The target is small ribosomal subunit protein eS17 from Nanoarchaeota.

Target sequence: MGRILHSKFRRYADKILDKYQDIFTNDYKKNVKILNLVSRVPSKRLRNKVAGYITKQMKYRSPVS

Starting nanobody, numbered sequentially along the chain: QLQLVESGGGLVQAGGSMRLSCAASGFAGIIYIGWHRQAPGKQRELVAKIVDGGAYYDDSVKGRFTISRDNTKNTVYLQMNSLKVEDTAVYYCAAWYYEYGEVNRYWGQGTQVTVSS

Co-folded model of the target and the binder:
């Protein structure tokens, strides 16, 4: 279960980060709002998983250009 | 017509202070706005941003720089205190704007900040 979700939504999340990294934060609730504006994910469950992944990535990254 | 206009840059001695302004015009739906900088020979880097009312800073400027927004004037400020020679750069205002179902980034022209020792 988690392994299949991890590979599919991670590729999707990485594409979003490639374009929009600056707009995201280390705050999950804000990242959910941002994700609703810049993407159309199939379901709330997937959107929340993607937002969680993005939030984790922002915690381990310095802001970059 | 959509415009971001920076002002307030110039020459300042190390340890000094300076305030940059970014006036946004023609933007009805600015989502996010922030400051980036580019030093000679370096890549453009994020300095500070406001996202959904929260302020976020690069570690190199925390405690020295403050970003704020005046919603009545559609203007964002960057107060820079305790300036260092390493802060010398062209400072760019950037905004992310929602229009016609798309979110796009817009850049200002930049303002030079030079910190002398």
């Amino acid at each position: 279960m988690g392994r299949i979700l991890h590979s599919k939504f991670r590729r999707y999340a990485d594409k979003i980060l490639d374009k929009y990294q600056d707009i995201f934060t280390n705050d999950y609730k804000k990242n959910v709002k941002i994700l609703n504006l810049v993407s159309r994910v199939p379901s709330k469950r997937l959107r929340n998983k993607v937002a969680g992944y993005i939030t984790k990535q922002m915690k381990y990254r310095s802001p970059v250009s | 017509q959509l415009q971001l206009v920076e002002s307030g840059g110039g020459l300042v001695q190390a340890g000094g202070s300076m305030r940059l302004s970014c006036a946004a015009s023609g933007f009805a739906g600015i989502i996010y706005i922030g400051w980036h900088r580019q030093a000679p020979g370096k890549q453009r880097e994020l300095v500070a941003k406001i996202v959904d009312g929260g302020a976020y800073y690069d570690d190199s400027v925390k405690g020295r720089f403050t970003i704020s927004r005046d919603n009545t004037k559609n203007t964002v400020y960057l107060q820079m205190n305790s300036l260092k020679v390493e802060d010398t750069a062209v400072y760019y205002c950037a905004a992310w704007y929602y229009e016609y179902g798309e979110v796009n980034r817009y850049w200002g022209q930049g303002t030079q900040v030079t910190v002398s020792s």

All structures and binding outcomes described here are computed predictions, not measurements.

## Design 1

The Y56F/W96Q/R105V variant is predicted to bind more weakly than the starting design. In the starting binder, Tyr56 hydrogen-bonds to target Lys30, Trp96 rests against target Tyr20 and Ile23, and Arg105 forms a salt bridge with target Asp22. The edits remove a hydroxyl, a large ring and a charge together. No reliable pose emerges, and they are dropped.

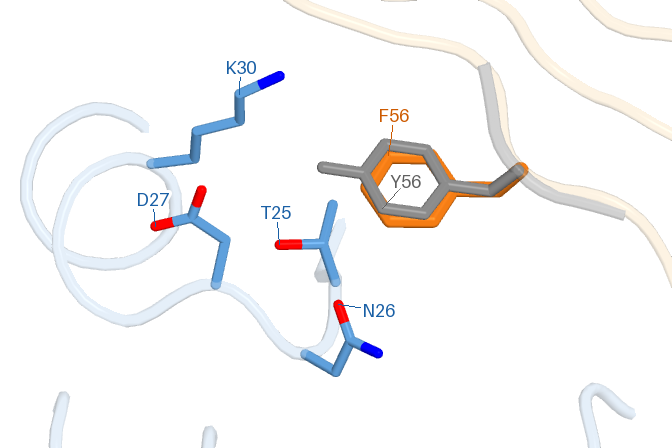
Y56F laid onto the earlier pose near target Thr25, Asn26, Asp27 and Lys30, with the old side chain gray, the new one orange and target residues blue. Only one of the repeated predictions is pictured each time, with dashes for its possible hydrogen bonds; the text follows the consensus of the predictions, so the two can differ.

## Design 2

Adding Y32I/K49M should leave predicted binding about the same. Binder Lys49 gives up its hydrogen bonds to the backbone of target Asp22 and Phe24, and the pose shifts. Both new side chains lie against target Ile23 and Ile34, with binder Ile32 also reaching target Leu37. Added nonpolar contact may offset the lost bonds. The starting design is retained.

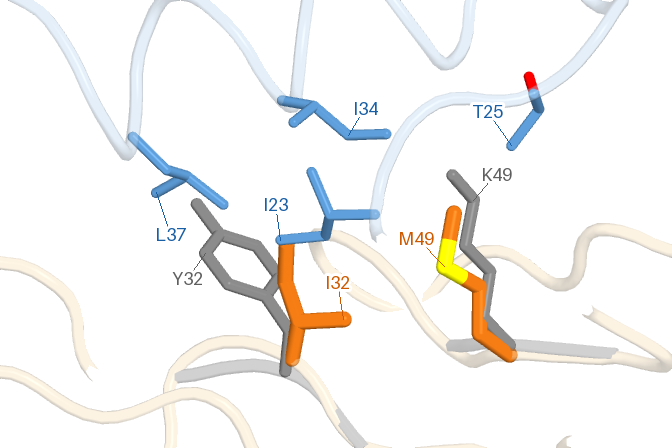
K49M and Y32I near target Ile23, Thr25, Ile34 and Leu37, with the old binder laid onto the new pose.

## Design 3

Once D58K/W96F is in the sequence, predicted affinity is much higher, and both edits are carried forward. Binder Phe96 meets target Tyr20 and Ile23 as tryptophan did, while binder Lys58 only grazes target Pro63 and Val64 in the C-terminal tail. Binder Leu46 and Lys49 gain contact with that valine. The smaller ring may seat better against the helix, but neither edit is tested alone.

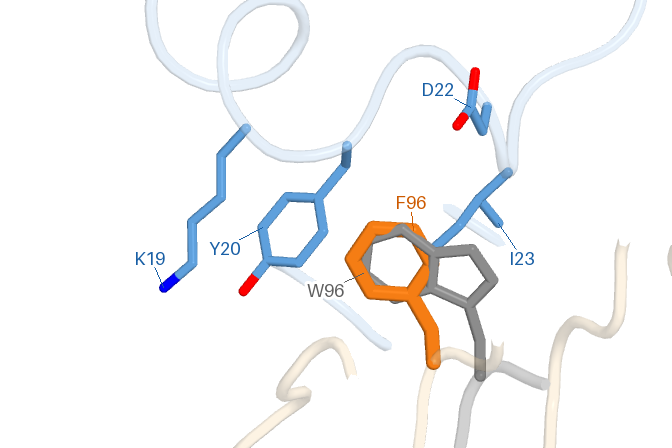
W96F beside target Lys19, Tyr20, Asp22 and Ile23.

## Design 4

For the K49Y/Y56H/K58V variant, modelled binding is far weaker than that of the best design so far. The complex is too uncertain to show new contacts. Binder Lys49 had bonded to the backbone of target Asp22 and Phe24, a role that suits a flexible amine and probably not a rigid tyrosine. The binder also loses Tyr56, which spanned target Thr25 and the tail.

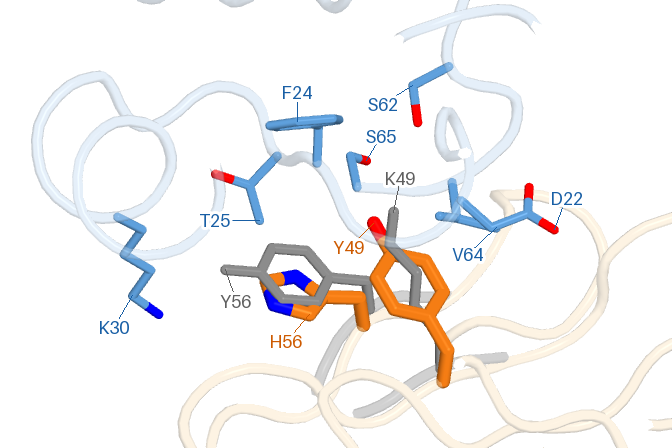
K49Y and Y56H laid onto the earlier pose, among target Asp22, Phe24, Thr25, Lys30, Val64 and Ser65.

## Design 5

Adding Y32A/K58D/F96W is expected to weaken binding greatly. Binder Ala32 still touches target Ile23 but, unlike tyrosine, misses target Asp22. Binder Val103 also loses its backbone hydrogen bond to target Tyr20. Because the other two edits undo Design 3, the decline cannot be assigned to the alanine alone.

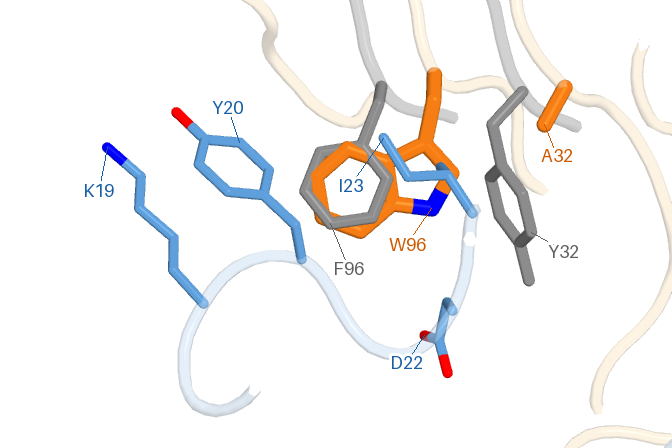
F96W and Y32A beside target Lys19, Tyr20, Asp22 and Ile23.

## Design 6

With Y32F/Y56F/F96Y in place, computed affinity is far lower, and the binder has no dependable placement. Each edit only removes or adds a hydroxyl. Binder Phe56 cannot make the former hydrogen bond to target Lys30, and binder Tyr96 would bring a polar group toward target Tyr20 and Ile23. Either could matter, as could the hydroxyl lost from binder position 32.

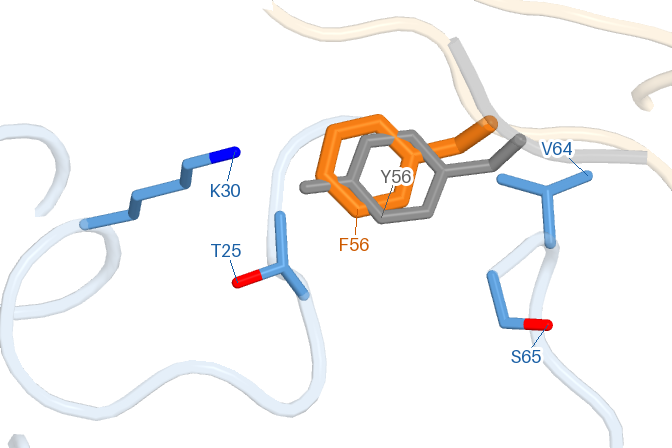
Y56F near target Thr25, Lys30, Val64 and Ser65.

## Design 7

The G54L/F96P/Y98F variant has weaker predicted binding than the best design so far. In a different pose, binder Phe98 nestles among target Tyr12, Ile16, Tyr20 and Val38, and pairs its backbone with target Val38 and Arg40. Binder Pro96, however, loses target Ile23, and binder Leu54 finds no lasting partner. One well-surrounded ring apparently does not repay the rearrangement.

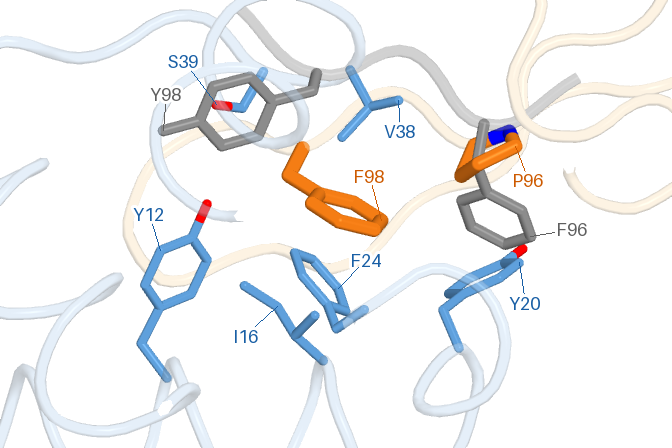
Y98F and F96P near target Tyr12, Ile16, Tyr20 and Val38, with the old binder laid onto the new pose.

## Design 8

Introducing Y32D/K49N/Y98I should make binding much weaker, in a prediction that settles on no clear pose. Binder Tyr32 had lain against target Asp22 and Ile23, so aspartate there would face a like charge and a hydrocarbon. Asparagine at binder position 49 is probably too short to reach the target backbone as lysine does.

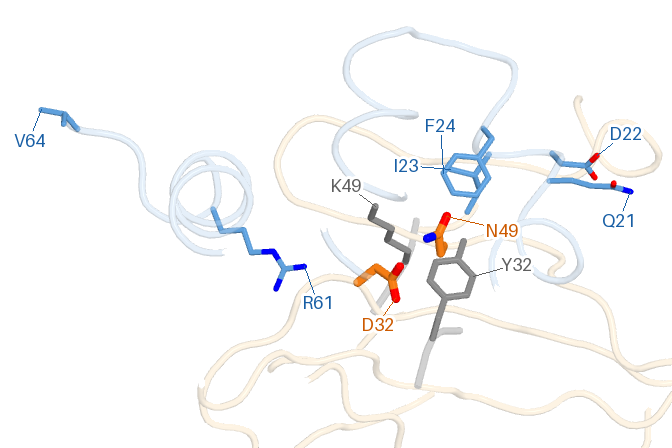
K49N and Y32D near target Asp22, Ile23, Phe24 and Val64.

## Design 9

Once G54D/Y98M/R105Y is present, predicted affinity is higher, and all three edits are kept. Binder Asp54 forms a salt bridge with target Lys30, as binder Asp52 now does too. Binder Met98 settles against target Leu37, which tyrosine only brushed. At binder position 105, tyrosine replaces the salt bridge to target Asp22 with a hydrogen bond and packing. Any of these could contribute to the gain.

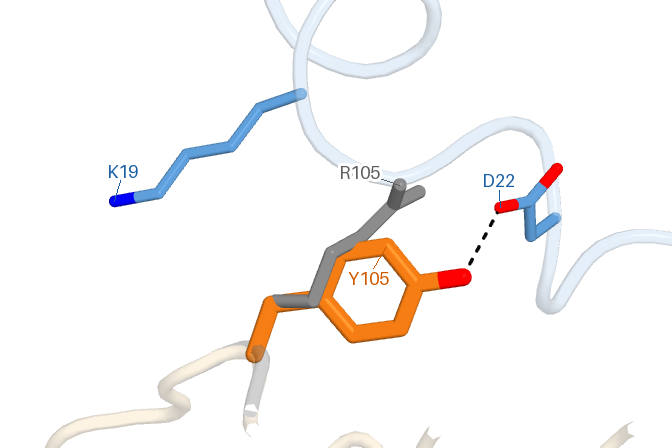
R105Y beside target Lys19 and Asp22.

## Design 10

For A28I/E99D/G101P, computed binding is far weaker than that of the best design so far. None of the three original binder residues holds a steady contact with the target, and the variant cannot be placed with confidence. Contacts do not explain this result, although altered loop shape might.

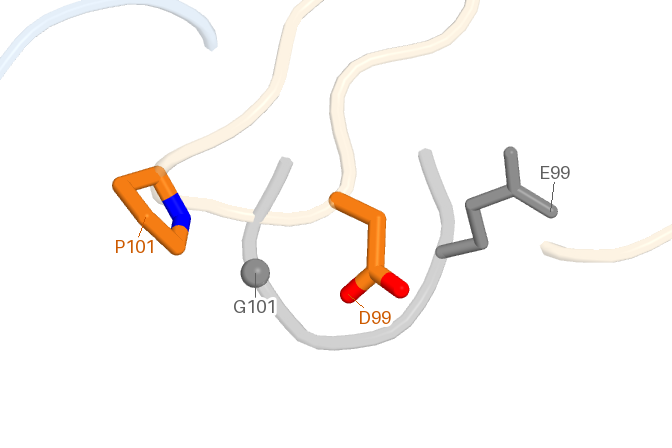
G101P and E99D laid onto the earlier pose, with no target residue close enough to draw.

## Design 11

Adding Y56L/Y57E/M98I is predicted to loosen binding sharply. Binder Leu56 keeps target Ser65 but loses target Thr25 and Val64, which the broader ring had covered. Binder Glu57 lacks the earlier backbone pairing with target Ser65, and binder Ile98 no longer holds target Leu37. Several losses involve the target's tail, suggesting that this edge of the interface matters.

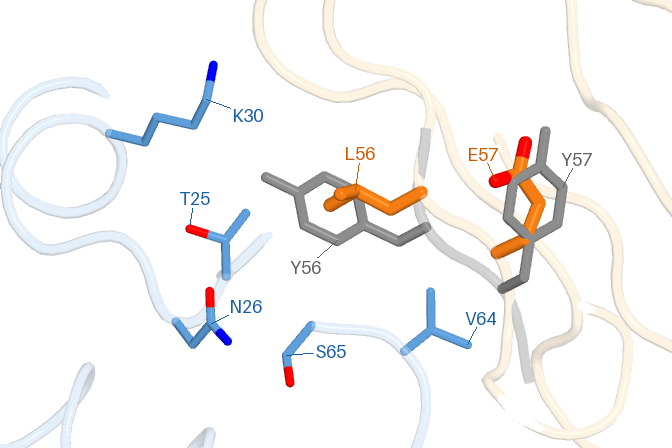
Y56L and Y57E near target Thr25, Asn26, Lys30, Val64 and Ser65.

## Design 12

With I31V/Y32F/D52R in the sequence, expected affinity is much lower, and no trustworthy complex results. Binder Asp52 had formed salt bridges with target Lys30 and Lys33, so arginine plausibly turns attraction into repulsion. The other edits trim two binder side chains that had touched target Ile23, and may add to the cost.

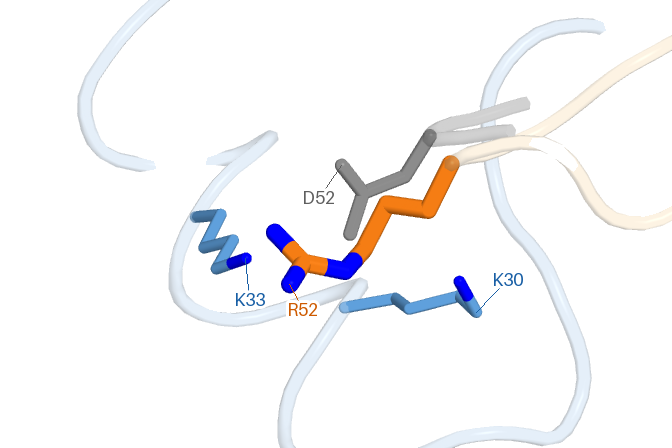
D52R laid onto the earlier pose beside target Lys30 and Lys33.

## Design 13

The Y32G/K58D variant is modelled as binding far more weakly than the best design so far, and its pose is uncertain. Glycine strips away the binder ring that covered target Asp22 and Ile23. Binder Lys58 had only slight contact with the target's tail, though reversing a charge could act over a longer distance.

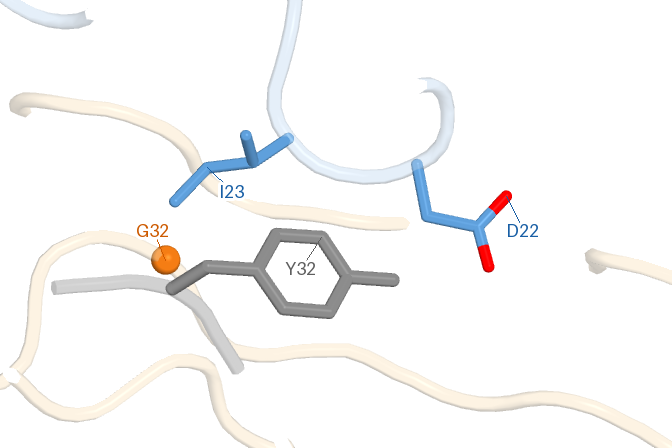
Y32G beside target Asp22 and Ile23.

## Design 14

Adding Y57N/F96I/V103F should make predicted binding much weaker. Binder Phe103 gains target Leu37, but binder Ile96 loses target Tyr20, and binder Leu46 parts from target Pro63 and Val64. Binder Asn57 preserves the backbone bond to target Ser65. A branched side chain at binder position 96 may be a poor substitute for a flat ring against the target's tyrosine.

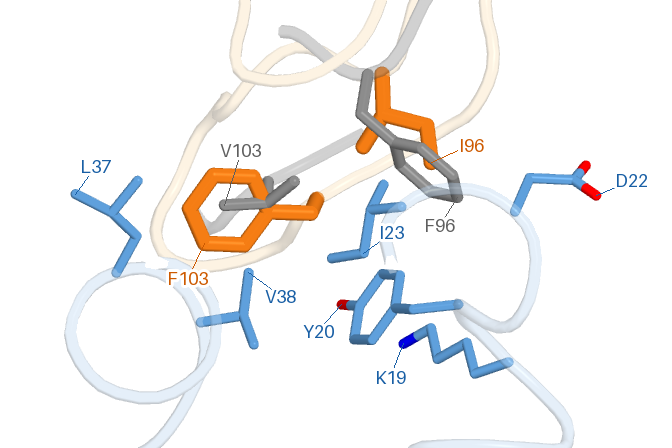
V103F and F96I near target Tyr20, Ile23, Leu37 and Val38.

## Design 15

Once I31Y/D54Q/Y105N is introduced, computed affinity falls steeply, with no reliable pose to inspect. Binder Ile31 had fitted against target Ile23 and Leu37, where tyrosine may be too bulky. The binder also gives up the Asp54 charge facing target Lys30 and the Tyr105 ring beside target Asp22.

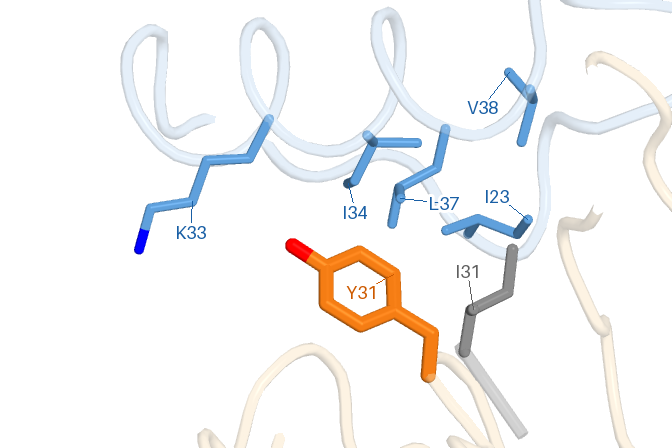
I31Y laid onto the earlier pose among target Ile23, Lys33, Ile34, Leu37 and Val38.

## Design 16

The Y97P/Y100N/G101P variant has stronger predicted binding than the best design so far, and replaces it. None of these binder positions steadily touches the target, before or after. Nearby, binder Phe96 gains target Val38, and binder Tyr105 exchanges a hydrogen bond to target Asp22 for one to the backbone of target Tyr20. The prolines may shape the CDR3 loop favorably. G101P also appears in Design 10, so it is no guarantee of improvement.

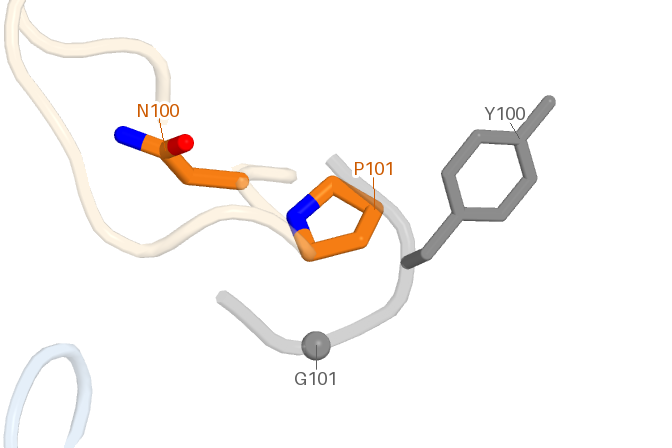
G101P and Y100N, with no target residue close enough to draw.

## Design 17

Adding K49Y/Y56L is expected to make binding far weaker, and leaves the binder's position unresolved. Binder Lys49 had linked the target backbone at Asp22 and Phe24 with target Val64, while binder Tyr56 covered target Thr25, Val64 and Ser65. As in Design 4, both positions change together, so their separate importance remains unknown.

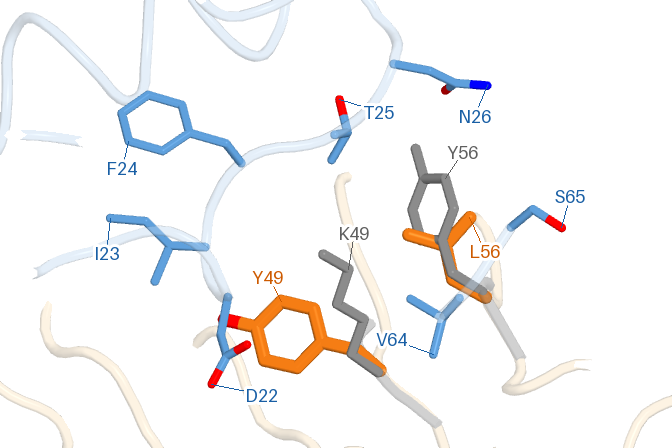
Y56L and K49Y laid onto the earlier pose near target Asp22, Phe24, Thr25, Val64 and Ser65.

## Design 18

With Y57L/F96V/M98D in place, predicted affinity is much lower. Binder Val96 retains target Ile23 but loses target Tyr20 and Val38, echoing the isoleucine of Design 14. Binder Asp98 only skims target Leu37, a nonpolar partner ill suited to a carboxylate. Binder Leu57 keeps its backbone bond to target Ser65, so the visible losses lie mainly in CDR3.

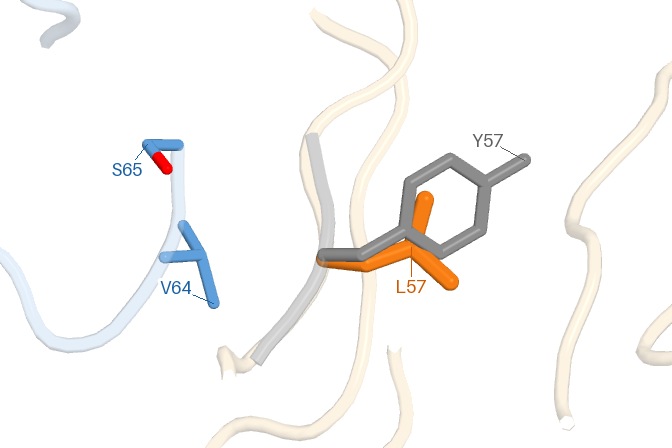
Y57L beside target Val64 and Ser65.

## What the predictions favor

The best design overall is Design 16, which carries D58K/W96F, G54D/Y98M/R105Y and Y97P/Y100N/G101P and is predicted to bind far more strongly than the starting nanobody.

Its sequence: QLQLVESGGGLVQAGGSMRLSCAASGFAGIIYIGWHRQAPGKQRELVAKIVDGDAYYKDSVKGRFTISRDNTKNTVYLQMNSLKVEDTAVYYCAAFPMENPEVNYYWGQGTQVTVSS

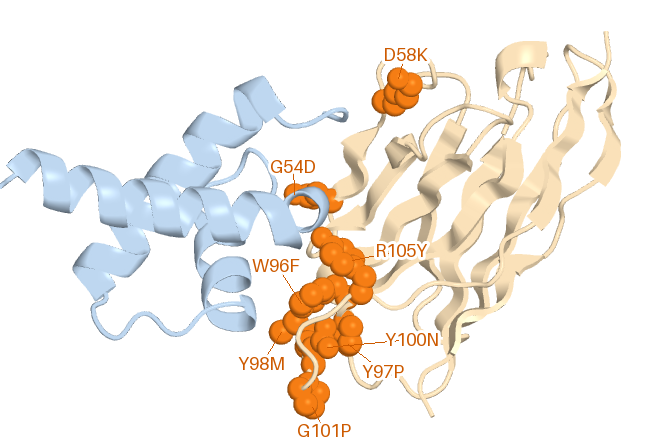
The whole final complex, with the target pale blue, the binder pale orange and side chains that differ from the start as orange spheres.

The predictions favor nonpolar cover for the helical patch of target Tyr20, Ile23, Leu37 and Val38. The binder supplies it with Phe96, flanked by aliphatic Ile31, Met98 and Val103 and the rings of Tyr32 and Tyr105. Around this patch, they favor acidic side chains at binder positions 52 and 54 facing target Lys30, with the former also reaching target Lys33, and a long hydrogen-bond donor, binder Lys49, for the target backbone. Methionine there, paired with binder Ile32, only breaks even. Binder Leu46, Tyr56 and the backbone of residue 57 hold the target's tail.

Designs fare poorly when they put small or branched side chains at binder position 96, a positive charge at 52, tyrosine at 49, or a replacement for Tyr56. Prolines suit the noncontacting positions 97 and 101 in the best design, whereas proline at 96 accompanies a loss. Since every edit comes in a group, these preferences are inferences from combinations.